Interviewer: The target is the universal stress protein UspA from Haloferacales: MAYDRIVVATEGSPCANRGVERAIDLAAESGATVHAVYVVDQGIGRPGDWDIVVERQEAEGEDALDTVGDMGAEAGVEVEKHLRRGQPAEQIVGFTEGIDADLIVMGTCGRSGFDRFRHAGSTTERVLRRSSVPVLAVPPDEST

The starting minibinder is: SRRATLILFKANGTVRITGEHDEILDLFLRELDELLEADGNGTLSEDPIRDFELVPYDEEDLQ

Predicted complex (target, then binder):
Amino acid sequence: MAYDRIVVATEGSPCANRGVERAIDLAAESGATVHAVYVVDQGIGRPGDWDIVVERQEAEGEDALDTVGDMGAEAGVEVEKHLRRGQPAEQIVGFTEGIDADLIVMGTCGRSGFDRFRHAGSTTERVLRRSSVPVLAVPPDEST
Amino acid sequence: SRRATLILFKANGTVRITGEHDEILDLFLRELDELLEADGNGTLSEDPIRDFELVPYDEEDLQ
């Protein structure tokens, strides 16, 4: 059996669903639990409408996590939902280490799928550099 | 030292590259523009990358 606990990091966009689908498929094959993580990026020192931005991210996060839960239920896979706050890569890696997870699955957004990897300092690049466990990066579907 | 295996899942097969973690990741990220440019322009890539996995490990874990 390859995996017991799989972390999937989601941004809540429809294009990130390939990563969620892959994580659920892997969990179904191995009997693993999926730990879905959404990170509200609070940043440092955002003046102005900070509270409105945070409330919107939290609502988006709750919706995204509920969607993963529904996808898991349809597949017979146990999903635990986690809304975290802070620096996204640090939260994803730290959570993974804290539960001794076996794999991180990252879905990305973009028309070409890999455009997000080209930008230095992206969350996915930072996770790849810092993770002590395997990271499976799943770009969106390139067809239409 | 940190080592890793980079696994590229392509339509026509799987490529595995093993070595120093940051060196392999840096090399892949630099070459990604060429891979995406051929693939992103639609007609140049015959073997597109579908997803990839980076598997880190410590040399001490191999003992």

Designer: All structures and binding outcomes here are computed predictions, and none has been measured.

Interviewer: The first variant makes the binder replacements His21→Asp, Asp22→Trp and Leu54→Tyr. What do the original residues touch?

Designer: His21 grazes target Leu128 and Arg129, Asp22 has no lasting partner, and Leu54 rests on target Leu128 while pairing backbones with Val135. The variant is strongly disfavored by the calculation, with no reliable placement. Tyrosine may crowd the strand pairing, though any of the replacements could be responsible.

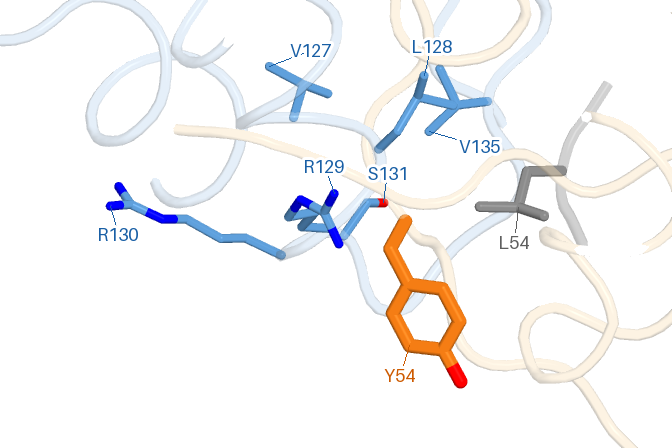
Leu54→Tyr is overlaid on the earlier pose near target Leu128 and Val135, with the old side chain gray, the new one orange and the target blue. Dashes in these pictures mark polar contacts in a single prediction; only those that persist from model to model count as bonds in the text.

Interviewer: What about Leu36→Asp, Asp39→Leu and Asp51→Glu?

Designer: Leu36 touches target Phe114, Asp39 is unengaged, and Asp51 salt-bridges target Arg22 and touches Val138. Computed binding goes up sharply, making this the current lead. Leu39 reaches target Pro140 and Glu142, and Glu51 keeps the bridge while lying against Arg22 and Leu136. The added packing may outweigh losing position 36's contact and binder Asp33's bridge to target Arg118.

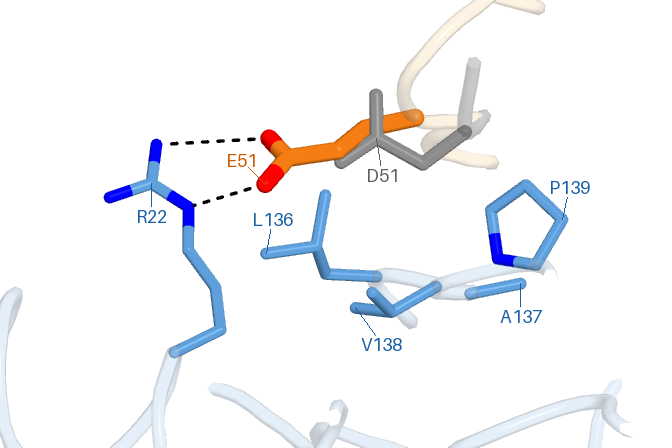
Asp51→Glu is shown with target Arg22, Leu136 and Val138.

Interviewer: On that lead, how do Asp26→Ile, Leu29→His and Leu32→Val fare?

Designer: Asp26 and Leu32 brush target Arg129 and Thr108 respectively, and Leu29 lies against target Phe117 and Glu125. The variant ranks far lower and has no dependable pose. Polar histidine and shorter valine may weaken the helix's contact face.

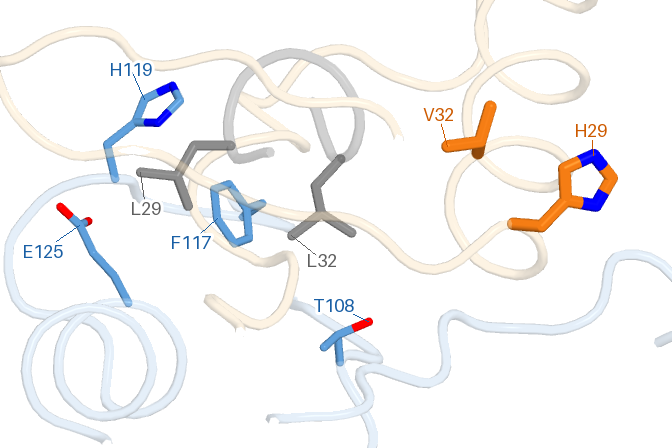
Leu29→His and Leu32→Val are overlaid on the earlier pose near target Thr108, Phe117 and Glu125.

Interviewer: And Arg2→Tyr, Glu53→Gln and Pro56→Met?

Designer: Arg2 hydrogen-bonds to the target backbone at Arg129 and Ser131. Glu53 contacts target Pro134 and Leu136, and Pro56 meets target Ser132 and Val133. Computed binding drops steeply. With the placement uncertain, I can only suspect that the binder's strands lose their fit.

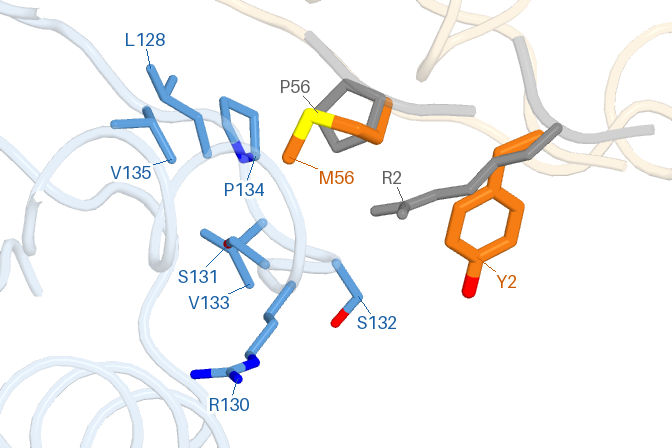
Pro56→Met and Arg2→Tyr appear beside target Ser131, Ser132 and Val133.

Interviewer: What happens with Leu35→Trp and Leu44→Tyr?

Designer: Leu35, on the helix, touches target Pro139, and Leu44, in a loop, touches target Glu142. The pair is predicted to destabilize the complex. Neither new ring holds a contact, so the extra bulk may fit poorly.

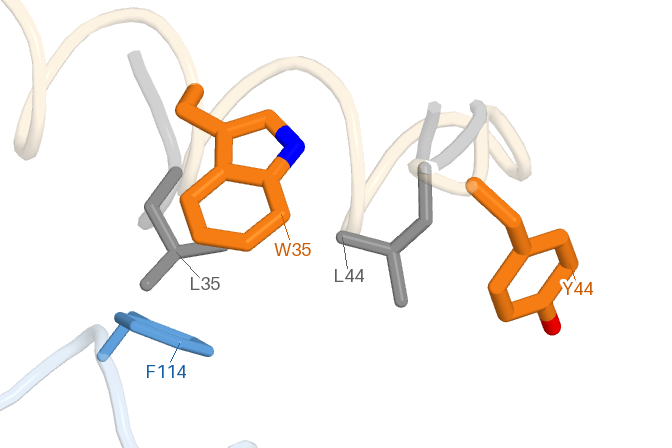
Leu35→Trp and Leu44→Tyr are shown with target Phe114, the old binder overlaid on the new pose.

Interviewer: How about Phe28→Val, Leu44→Ile and Arg50→Lys?

Designer: Phe28 sits against target Leu128 and Ala137, Leu44 meets target Glu142, and Arg50 skims target Pro139. This is predicted to be very harmful, and no clear pose emerges. Removing the ring could leave a hydrophobic gap, although that replacement is not isolated.

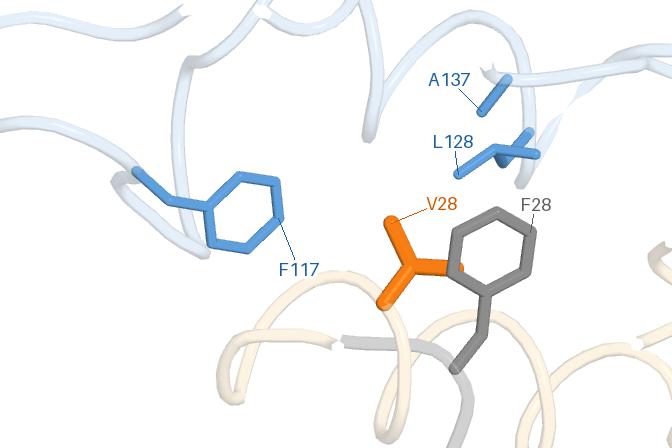
Phe28→Val is overlaid on the earlier pose near target Phe117, Leu128 and Ala137.

Interviewer: What do Asp26→Glu, Arg30→Thr and Asp33→Val do?

Designer: Along the helix, Asp26 grazes target Arg129, Arg30 has no regular partner, and Asp33 leans on target His119. The variant ranks lower. Glu26 and Val33 hold no contacts, and Thr30 only brushes target Arg118, probably too little to compensate.

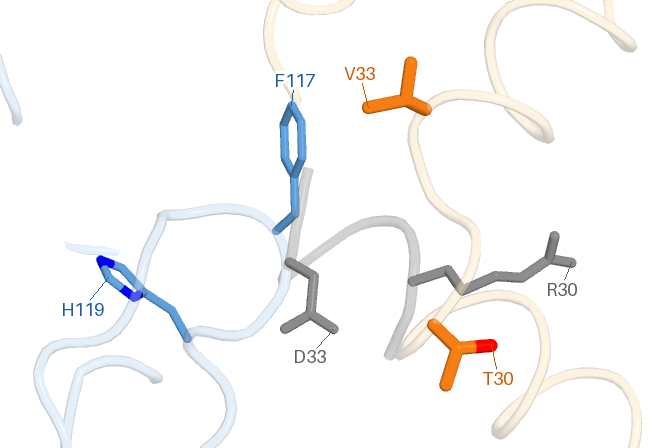
Arg30→Thr and Asp33→Val appear with target Phe117 and His119.

Interviewer: And Leu44→Asn with Pro56→Tyr?

Designer: Leu44 contacts target Glu142, and Pro56 fits against target Ser132 and Val133. The calculation strongly disfavors the pair and cannot place it reliably. Asparagine may sacrifice packing, or tyrosine may be too large for that target loop.

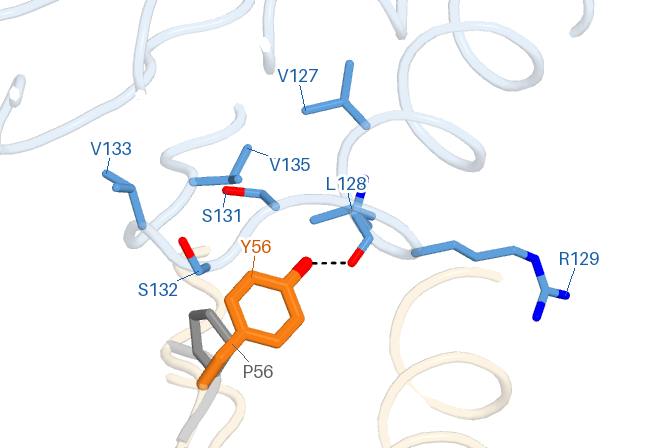
Pro56→Tyr is shown beside target Ser132 and Val133.

Interviewer: What about Arg2→Tyr with Val55→Glu?

Designer: Arg2 bonds to the target backbone, and Val55 covers target Pro134. Computed binding falls sharply, leaving no trustworthy pose. Tyrosine probably cannot reproduce arginine's hydrogen bonds, and glutamate brings charge to a nonpolar contact.

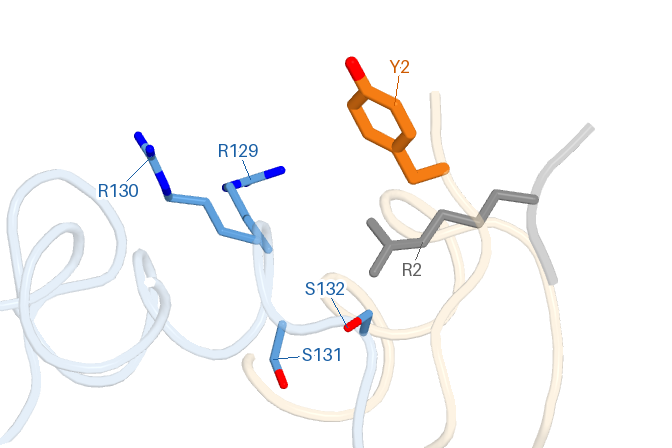
Arg2→Tyr is overlaid on the earlier pose near target Arg129 and Ser131.

Interviewer: How do Asp22→Glu and Leu25→Val compare?

Designer: Asp22 just reaches target Arg129, and Leu25 lies against target Leu128 and Arg129. The pair is predicted to stabilize the complex and becomes the current lead. Glu22 forms a salt bridge with Arg129, while Val25 keeps leucine's partners. Glutamate's longer reach is a plausible reason, though valine may contribute.

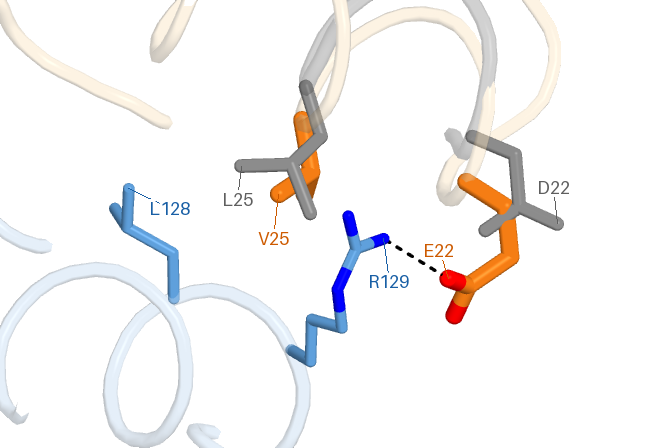
Leu25→Val and Asp22→Glu appear with target Leu128 and Arg129.

Interviewer: And Val25→Gln alone?

Designer: Val25 nestles against target Leu128 and Arg129. The variant ranks far lower, without a credible placement. Since leucine and valine both fit, this position seems to need a nonpolar side chain.

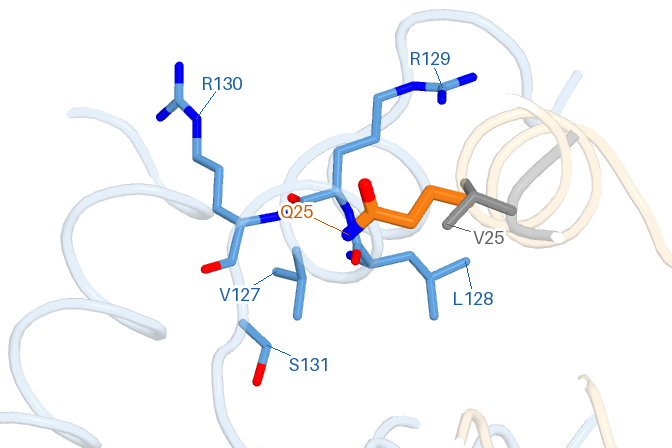
Val25→Gln is overlaid on the earlier pose near target Leu128 and Arg129.

Interviewer: What does Phe9→Arg do?

Designer: Phe9, on the first strand, lightly touches target Leu136. The replacement is predicted to be harmless but brings no clear gain, so Phe9 stays. Arginine makes the same glancing contact, suggesting a peripheral position.

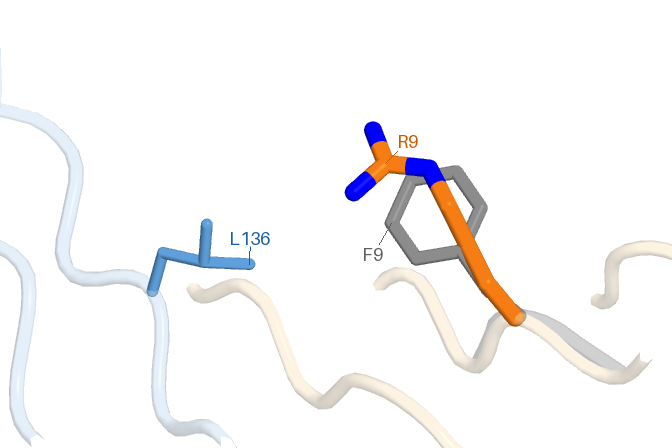
Phe9→Arg is shown beside target Leu136.

Interviewer: What about Arg50→Pro and Pro56→Ser?

Designer: Arg50 skims target Arg18 and Pro139, while Pro56 rests on target Ser132 and Val133. The pair is predicted to destabilize the complex greatly, and its pose is uncertain. Proline could distort the strand at 50, or serine could lose the packing at 56.

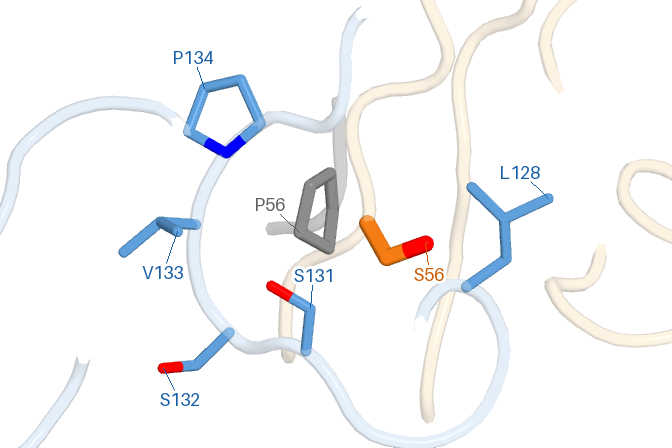
Pro56→Ser appears with target Ser132, Val133 and Pro134.

Interviewer: And Leu35→Tyr alone?

Designer: Leu35 sits on target Pro139. Computed binding goes up, and this becomes the current lead. Tyr35 keeps that contact and hydrogen-bonds to the backbone of target Pro140, while binder Leu39 regains contact with target Glu142. Tyrosine seems to combine packing with a well-placed hydroxyl, which the earlier tryptophan lacks.

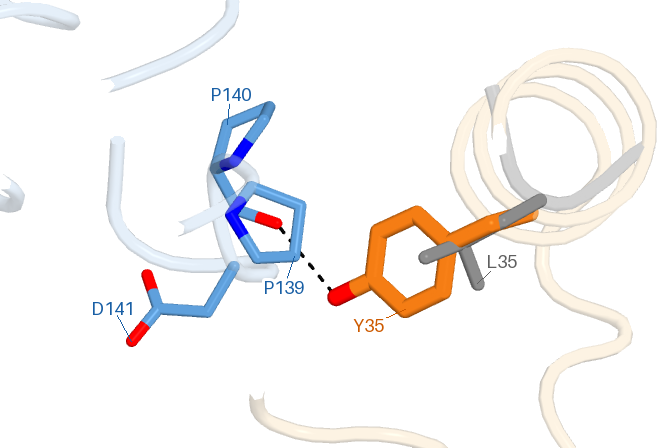
Leu35→Tyr is shown with target Pro139, Pro140 and Asp141.

Interviewer: How do Leu29→His, Tyr35→Val and Pro56→Ala fare?

Designer: Leu29 meets target Glu125, Tyr35 holds target Pro139 and Pro140, and Pro56 touches target Ser132 and Val133. The variant is heavily disfavored, with no settled pose. Valine cannot supply tyrosine's hydrogen bond, and all three replacements may reduce packing.

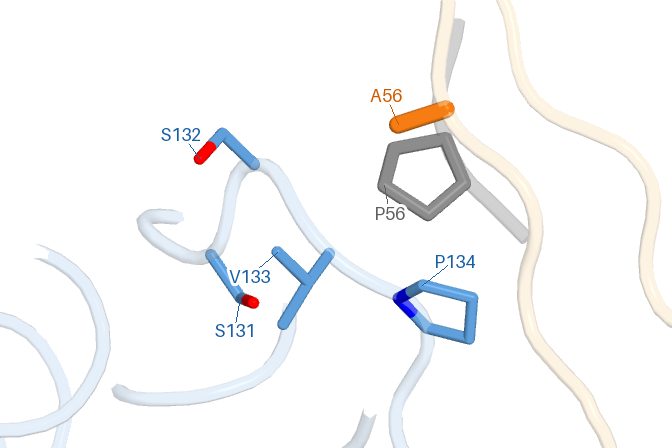
Pro56→Ala is overlaid on the earlier pose near target Ser132 and Val133.

Interviewer: What about Leu29→Arg and Arg50→Val?

Designer: Leu29 lies against target Glu125, and Arg50 grazes target Arg18 and Pro139. Computed binding goes down. Val50 keeps those light contacts, and Arg29 salt-bridges Glu125 but sits near target Arg129. Binder Asp26 also approaches Glu125, while binder Leu32 and Asp33 lose their hold on target Arg118 and His119. Like-charge repulsion and lost contacts probably outweigh the bridge.

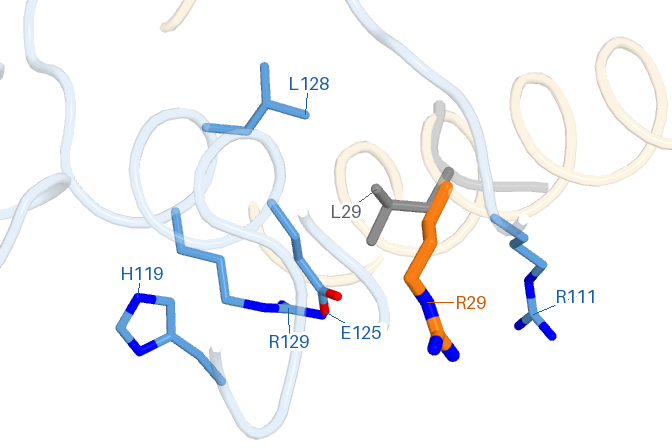
Leu29→Arg appears with target His119, Glu125 and Arg129.

Interviewer: Which design ranks highest overall?

Designer: The one carrying Asp22→Glu, Leu25→Val, Leu35→Tyr, Leu36→Asp, Asp39→Leu and Asp51→Glu. It ranks far above the start, and its interface is confidently predicted.

Its sequence is: SRRATLILFKANGTVRITGEHEEIVDLFLRELDEYDEALGNGTLSEDPIREFELVPYDEEDLQ

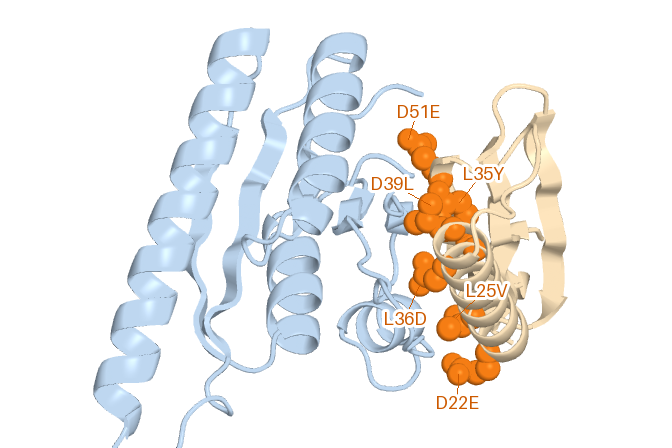
The final complex shows the target in pale blue and the binder in pale orange, with side chains that differ from the start as orange spheres.

Interviewer: What does this target want from a binder?

Designer: The predictions favor a strand whose Phe52 and Leu54 pair backbones with target Ala137 and Val135, flanked by Glu51 at target Arg22 and compact, nonpolar Val55 and Pro56 along target Ser132 to Pro134. On the helix, they favor hydrophobic residues at 25 and 28 around target Leu128, leucine at 29, and acids at 22 and 26 facing target Arg129. Binder Leu32, Asp33 and Asp36 engage target His119, while Tyr35, Leu39 and Leu44 hold the target loop from Pro139 to Glu142.

They argue against polar glutamine at 25. Less certainly, because those replacements come in groups, they also argue against replacing Arg2 or Pro56, shrinking Phe28, or putting a positive charge at 29 beside target Arg129.